The target is a DRTGG domain-containing protein from Eubacteriales.

Target sequence: MTNLELEGLGFVPAGPVPEHEVTGGFCCDLLSWAMSRCTEGKVWFTVMGNINTVAVASLADAAAVVLCQEATWMPDALERAAQQGVALFTTDLPAYEAALVLARRLGQL

Starting binder sequence: NNWENLRSVLESMKKEAEELAKESPDAKELVKEFEEVLEILKEAEEKGDEDEEKFEKIFDKAISLIKKAEQIIAEAEAANN

Modelled complex:
């Protein structure tokens, strides 16, 4: 599957969605751990809606970042994501529940 | 490029550490560590350095510094309840 399917799962795009293959999910709310553990093609579920999250997602070559629990993306994060081709989304779901939605979709293929 | 993204994260985290340093000696020392690594990164970017082993060492150091900053933030939040 690709990150273009995430909207169909109920994750709301926060800007342009450059196509990227999805390799799995990743849940983390610390930048240091995400830098060491987030890998290519992950959909990253987090509550950290700042510009640093976008930079780390770009370094990791993540497929998307999904901001959970009604958190909102900072304006400078949205701008950086558009510049660097990082797909950003939001959801009202907590990270665990959001990750399960993705996991169900990935396990059925 | 990856050098530019890493420098951007470190500059942002250094600014956060500078705010913490107003009330934390540990954060004041951490700002100095951020400045040292940022100087290495800026030199590497200017030279067009493509040494992957050097990047990985600096990347690992960056993770360590960001982890320290995150710990100081968590401690400060706990003290303010």
């Amino acid at each position: 599957m690709t990150n273009l399917e995430l909207e169909g799962l109920g994750f709301v795009p926060a800007g342009p969605v450059p196509e990227h293959e999805v390799t799995g999910g990743f849940c983390c709310d610390l930048l240091s751990w995400a830098m060491s553990r987030c890998t290519e093609g992950k959909v990253w579920f987090t509550v950290m809606g700042n510009i640093n999250t976008v930079a780390v997602a770009s370094l990791a070559d993540a497929a998307a970042v999904v901001l959970c629990q009604e958190a909102t993306w900072m304006p400078d994060a949205l701008e950086r994501a558009a510049q660097q081709g990082v797909a950003l989304f939001t959801t009202d779901l907590p990270a665990y529940e959001a990750a399960l939605v993705l996991a169900r979709r990935l396990g059925q293929l | 490029n990856n050098w530019e993204n890493l420098r951007s994260v470190l500059e942002s985290m250094k600014k956060e550490a500078e705010e913490l340093a107003k009330e934390s000696p540990d954060a004041k020392e951490l700002v100095k560590e951020f400045e040292e690594v940022l100087e290495i990164l800026k030199e590497a970017e200017e030279k067009g350095d493509e040494d992957e082993e050097k990047f990985e060492k600096i990347f690992d150091k960056a993770i360590s510094l960001i982890k320290k900053a995150e710990q100081i933030i968590a401690e400060a939040e706990a003290a303010n309840n």

Every structure and every outcome below was computed, not measured in a laboratory, so each effect on binding is a prediction.

The first mutant combined F59Y and E70Q, and it was predicted to diminish binding sharply. Both positions lie on the binder's third helix. In the starting design, Phe59 packed against the target's Met35. Tyr59 kept that contact, added one with the target's Leu59, and its side chain hydrogen-bonded to the backbone of Met35. Glu70 had packed against the target's Leu30 and Leu31 while its side chain hydrogen-bonded to Ser32 and to the backbone of Leu31 and Ser32. Gln70 kept the bonds to Ser32 but lost everything at Leu30 and Leu31. Those losses probably outweighed the gains at position 59, though the pair cannot be separated here. The starting design remained the running best.

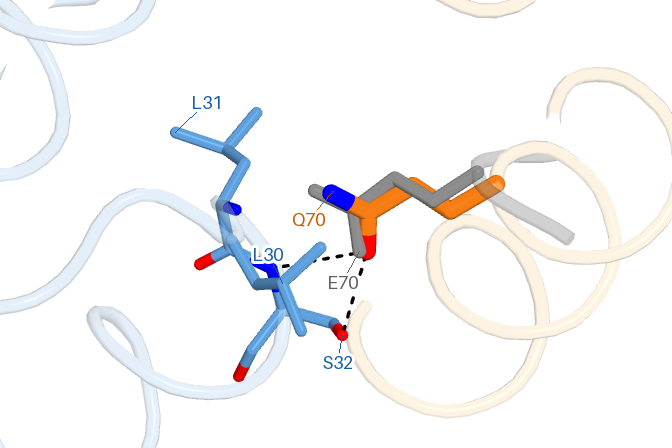
Close-up of E70Q near target residues Leu30, Leu31 and Ser32, with the old side chain in gray, the new one in orange and the target in blue. Dashes in these pictures mark polar contacts in a single prediction; the text counts only contacts that most of the models share.

The next mutant carried a single substitution, A62D, and was also predicted to diminish binding sharply. Ala62 sits on the third helix and made only slight contact with the target's Met35. Asp62 touched Met35 just as lightly, so the contact list barely registers the change. A likely reason is polarity: a charged side chain is a poor neighbor for the greasy side chain of methionine. The running best did not change.

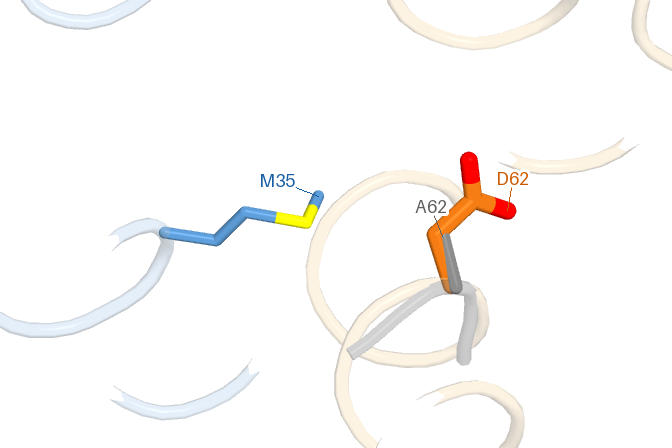
Close-up of A62D beside the target's Met35.

K67H came next, again on the third helix, and this substitution was predicted to boost binding. Lys67 had packed against the target's Ser32 without hydrogen-bonding to it. His67 kept the packing and added a hydrogen bond to Ser32. Histidine has a polar ring that can both lie against a small residue and hydrogen-bond, which plausibly suits this spot better than lysine's long, flexible chain. The mutant became the running best, so His67 was carried into everything that follows.

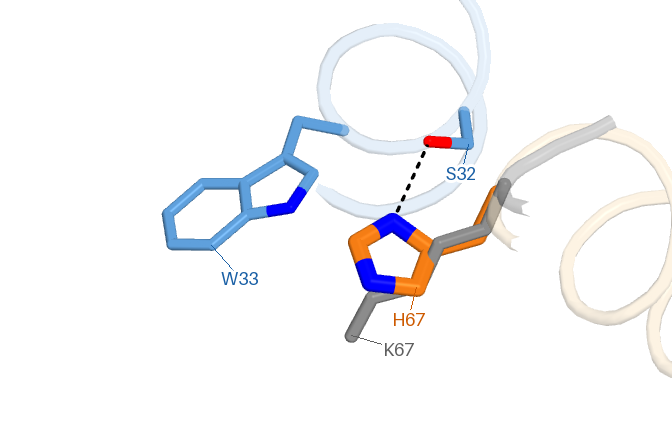
Close-up of K67H, with the target's Ser32 and Trp33.

Two substitutions on the first helix followed, N2F and V9T, and together they were predicted to diminish binding sharply. Phe2 packed against the target's Leu59, just as Asn2 had. Thr9 kept the slight contacts that Val9 had made with the target's Asn52, Ala55 and Val56. The recorded losses were elsewhere: the binder's Asn5 no longer packed against Ala55, and its Phe59 no longer packed against Leu59. Threonine is more polar than valine, which may count against it beside Ala55 and Val56, but the contacts do not show which substitution did the harm. Asn2 and Val9 stayed.

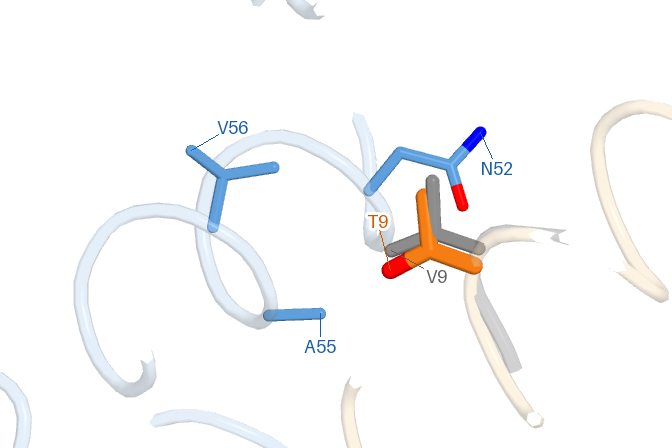
Close-up of V9T, with target residues Asn52, Ala55 and Val56.

The following mutant paired N5K on the first helix with E70L on the third, and it was predicted to diminish binding sharply. In the running best, Asn5 packed against the target's Ala55 and Leu59 and hydrogen-bonded to Ser58 and Gln84, while Glu70 held its contacts with Leu30, Leu31 and Ser32. The mutant could not be placed on the target with any confidence, so there are no new contacts to compare. One plausible contribution is that leucine's side chain cannot form the hydrogen bonds glutamate had made. How much lysine added to the damage is unknown. The running best was retained.

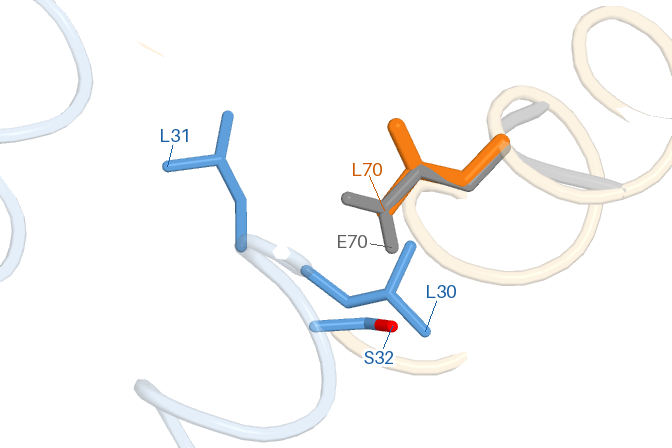
Close-up of E70L laid onto the earlier design's pose, with target residues Leu30, Leu31 and Ser32.

Position 67 was then revisited with H67Y, which was predicted to leave binding essentially unchanged. Tyr67 gave up the hydrogen bond His67 had made to the target's Ser32, kept the packing there, and gained packing against Trp33. An aromatic ring against tryptophan is a reasonable exchange for one hydrogen bond, which may be why the two came out level. With no predicted gain, the mutant was not adopted, and His67 stayed in the running best.

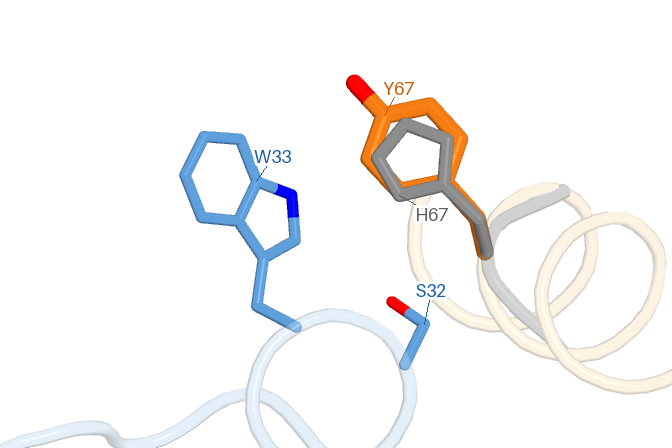
Close-up of H67Y beside the target's Ser32 and Trp33.

N5Q then appeared together with E70L, and the pair was predicted to diminish binding sharply. Glutamine keeps the amide group of asparagine on a chain one carbon longer, so N5Q is a much milder change than N5K. Even so, the model again found no pose it could trust, and the fate of the contacts at Ser58, Gln84 and Leu31 cannot be read. Two mutants had now shared E70L and both had failed this way. That casts suspicion on the loss of Glu70, but does not prove it, because position 5 changed each time. Asn5 and Glu70 both remained.

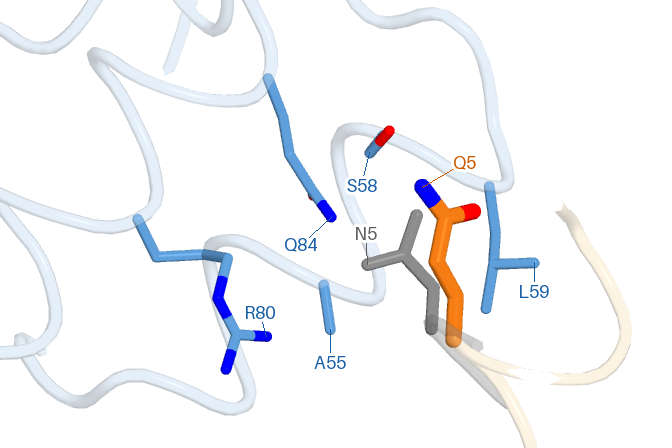
Close-up of N5Q laid onto the earlier design's pose, with target residues Ala55, Ser58, Leu59, Arg80 and Gln84.

The next substitution, I66Q, stood alone and was predicted to diminish binding sharply. Ile66, on the third helix, had packed against the target's Ser32 and Met35. Gln66 kept only Ser32. The surroundings shifted too: the binder's Met13 gained packing against Leu31 and Met35, and Val9 gained Ala55, but His67 lost both its hydrogen bond and its packing at Ser32, and Asn5 lost Ala55. Polarity offers a simple reading, since glutamine is a poor substitute for a greasy side chain facing methionine. Ile66 was kept.

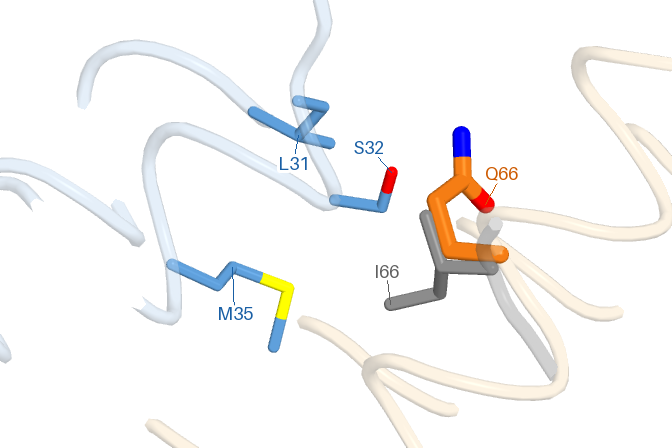
Close-up of I66Q, with target residues Leu31, Ser32 and Met35.

S8T on the first helix and I66V on the third came as a pair, and they were predicted to boost binding. Ser8 had only grazed the target's Asn52 and Arg80. Thr8 packed against Ile51, Ala55 and Arg80 and hydrogen-bonded to Arg80. Val66 held on to Ser32 and Met35 and added Leu31. Nearby, Val9 gained packing against Met35 and Met13 against Leu31, while Phe59 lost its contact with the target's Leu59. Threonine's extra methyl group probably helped it fill space that serine left open, but the credit cannot be divided between the two substitutions. Both went forward in the new running best.

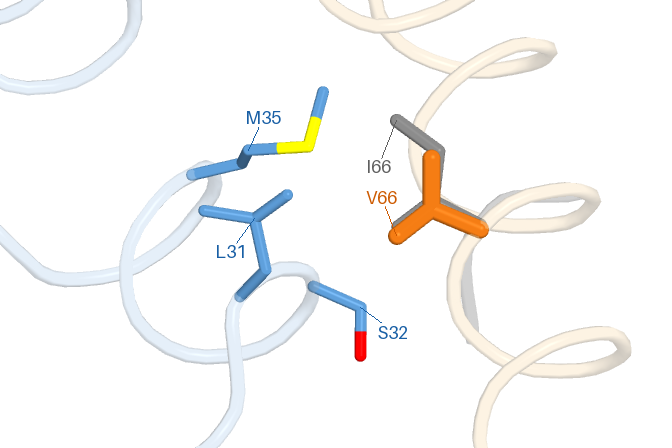
Close-up of I66V, with target residues Leu31, Ser32 and Met35.

Next came S12L with M13Y, neighbors on the first helix, and the mutant was predicted to diminish binding sharply. Ser12 had hydrogen-bonded to the target's Asn52; Leu12 could only pack against it. Tyr13 packed against Leu31 as Met13 had. Elsewhere Thr8 lost its packing on Arg80 and Glu70 its packing on Leu31, although Val9 gained contact with Asn52. Placing a greasy side chain against a polar asparagine is a plausible fault, but the part played by M13Y remains unresolved. Ser12 and Met13 stayed.

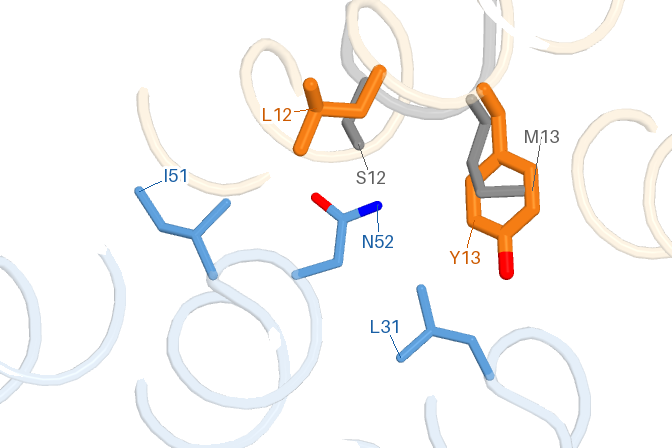
Close-up of S12L and M13Y, with target residues Leu31, Ile51 and Asn52.

E70L was now tested without a partner, and it was predicted to diminish binding sharply. Leu70 kept its packing against the target's Leu30 but lost Leu31 and every hydrogen bond that Glu70 had made to Leu31 and Ser32. The binder's Met13 also lost its packing against Leu31. This mutant isolates the effect that the earlier pairs left uncertain: replacing Glu70 with leucine was costly by itself. A greasy side chain suits the two leucines in principle, but it cannot replace the hydrogen bonds. Glu70 stayed in the running best.

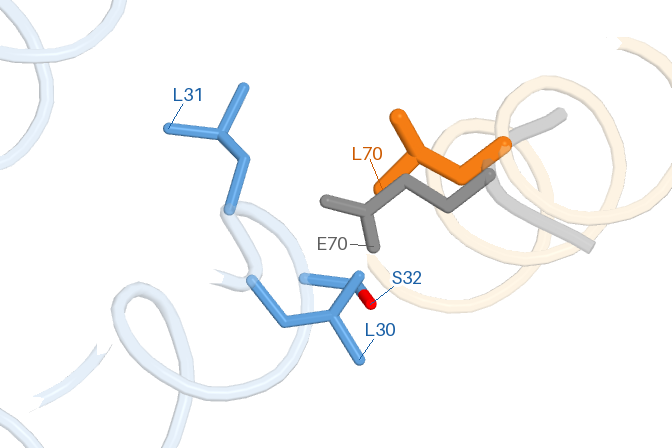
Close-up of E70L, with target residues Leu30, Leu31 and Ser32.

A62N returned to the position near Met35 and was predicted to diminish binding, though less drastically than several substitutions before it. Ala62 had made only slight contact with Met35, while Asn62 packed against it properly. More contact did not mean better predicted binding. As with A62D, the likeliest objection is polarity beside a greasy methionine, and this time no charge was involved. Ala62 remained.

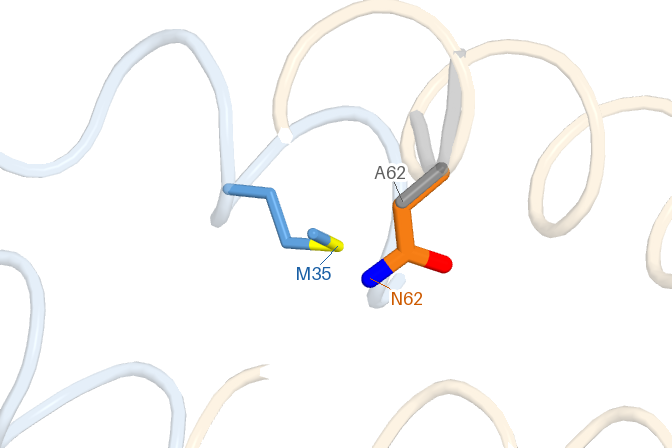
Close-up of A62N beside the target's Met35.

N5Y changed position 5 alone and was predicted to diminish binding. Tyr5 packed against the target's Ser58, Leu59 and Gln84, but it lost contact with Ala55 and both of the hydrogen bonds Asn5 had made, to Ser58 and Gln84. Its neighbors suffered as well: Thr8 lost its packing on Ile51 and Arg80, and Val9 lost Met35. Tyrosine is far bulkier than asparagine, and that size may have disturbed the first helix's fit. Asn5 was retained.

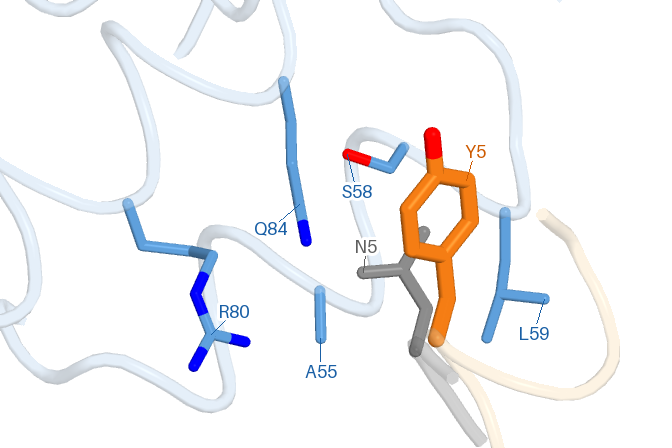
Close-up of N5Y, with target residues Ala55, Ser58, Leu59, Arg80 and Gln84.

Two lysines came next, A62K and E70K, and the mutant was predicted to diminish binding sharply. No trustworthy pose emerged, so new contacts cannot be described. At position 70, lysine reverses the charge of glutamate, and at 62 it puts a long charged chain where a small alanine had been. Either could be harmful, and this mutant does not tell them apart. The running best stood.

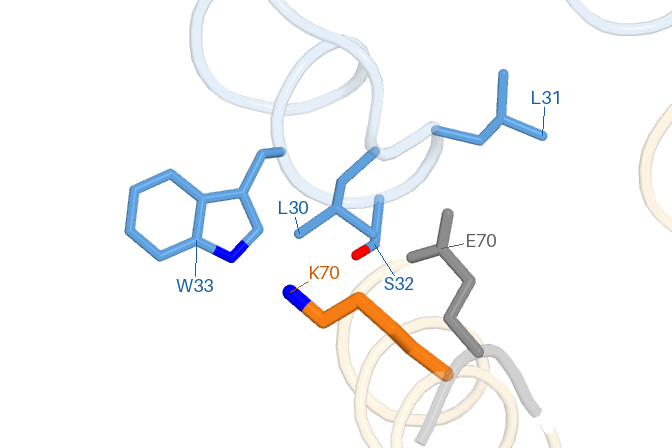
Close-up of E70K laid onto the earlier design's pose, with target residues Leu30, Leu31, Ser32 and Trp33.

F59Y reappeared, now with V66L, and the pair was predicted to diminish binding. Tyr59 again packed against Met35 and Leu59 of the target and hydrogen-bonded to the backbone of Met35. Leu66 kept Leu31 and Ser32 but lost Met35. Asn5 gained a hydrogen bond to Arg80, whereas Val9 lost Met35, and Met13 and Glu70 both lost their packing on Leu31. Leucine is larger than valine and may have fitted less well among these residues, but F59Y could share the blame. Phe59 and Val66 were kept.

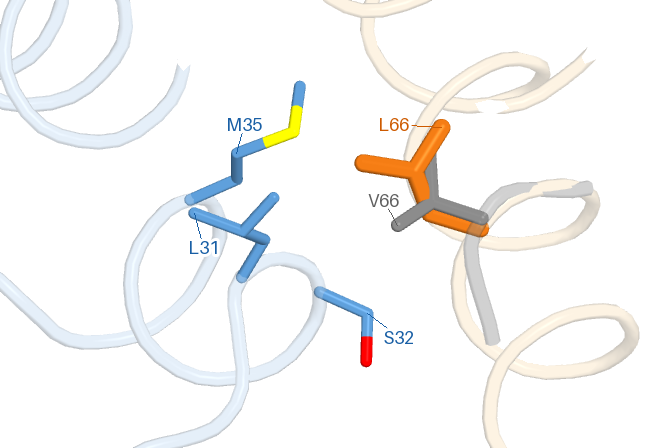
Close-up of V66L, with target residues Leu31, Ser32 and Met35.

E70D, a single substitution, was predicted to diminish binding sharply. Asp70 carries the same negative charge as Glu70 on a side chain one carbon shorter. It still packed against Leu30 and hydrogen-bonded to the side chain of Ser32, but it lost its packing on Leu31 and the hydrogen bonds to the backbone of Leu31 and Ser32. Charge alone, then, was not enough; the shorter reach is the likely problem. Glu70 stayed once more.

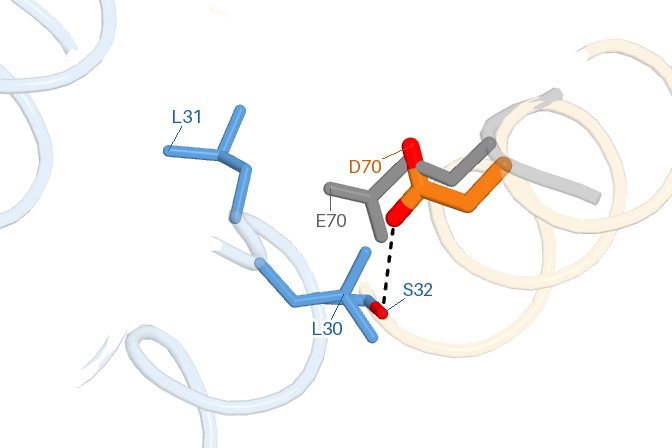
Close-up of E70D, with target residues Leu30, Leu31 and Ser32.

The last mutant joined E4D on the first helix to V66A on the third, and it was predicted to diminish binding sharply. Glu4 had brushed the target's Gln84, and Asp4 brushed Arg80 instead. Ala66 kept Ser32 but lost Leu31 and Met35. Asn5 gained a hydrogen bond to Arg80, while Glu70 lost its packing on Leu31. Alanine is probably too small to fill the space valine occupied, though E4D was never tested by itself.

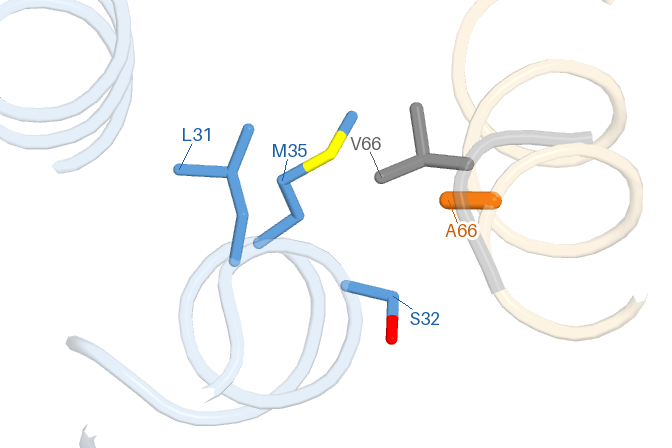
Close-up of V66A, with target residues Leu31, Ser32 and Met35.

The overall best design was therefore the one that carried K67H, S8T and I66V, and it was predicted to bind far better than the starting design.

Final binder sequence: NNWENLRTVLESMKKEAEELAKESPDAKELVKEFEEVLEILKEAEEKGDEDEEKFEKIFDKAISLVHKAEQIIAEAEAANN

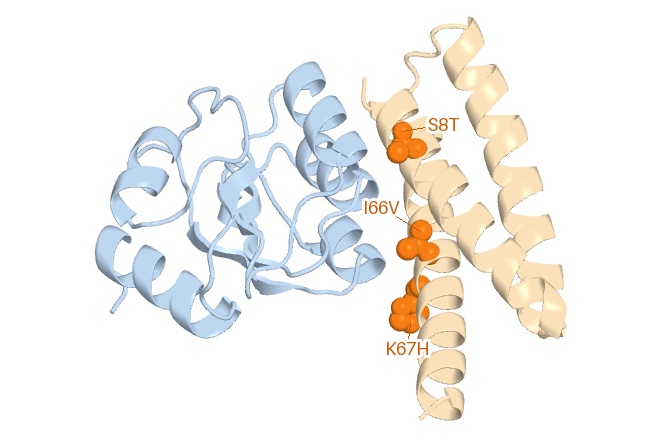
The whole final complex, with the target in pale blue, the binder in pale orange and the side chains that differ from the start as orange spheres.

What does this target want from a binder? The predictions favor two helices working together. On the third, position 70 is the most demanding: it calls for glutamate, long enough to reach Leu31 and able to hydrogen-bond around Ser32. Leucine and aspartate each failed there alone, and glutamine and lysine failed in company. Position 66, facing Leu31, Ser32 and Met35, favors a mid-sized greasy side chain. Glutamine was clearly poor; leucine and alanine also fared badly, but never alone. Position 62 should stay small and nonpolar near Met35, since both aspartate and asparagine weakened predicted binding. At position 67, beside Ser32, histidine was favored over lysine, and tyrosine did equally well.

On the first helix, position 5 favors asparagine, which hydrogen-bonds to Ser58 and Gln84; tyrosine was worse, while lysine and glutamine were tried only alongside the damaging E70L. Threonine at position 8 looks promising against Ile51, Ala55 and Arg80, although it arrived together with I66V. Advice on positions 2, 4, 9, 12, 13 and 59 must stay tentative, because their substitutions were always paired. The broad caution is to avoid polar groups against Met35, and to avoid trading away the hydrogen bonds at Leu31 and Ser32 for greasy contact. Nor should contacts simply be counted: A62N gained packing and was still predicted to bind less well.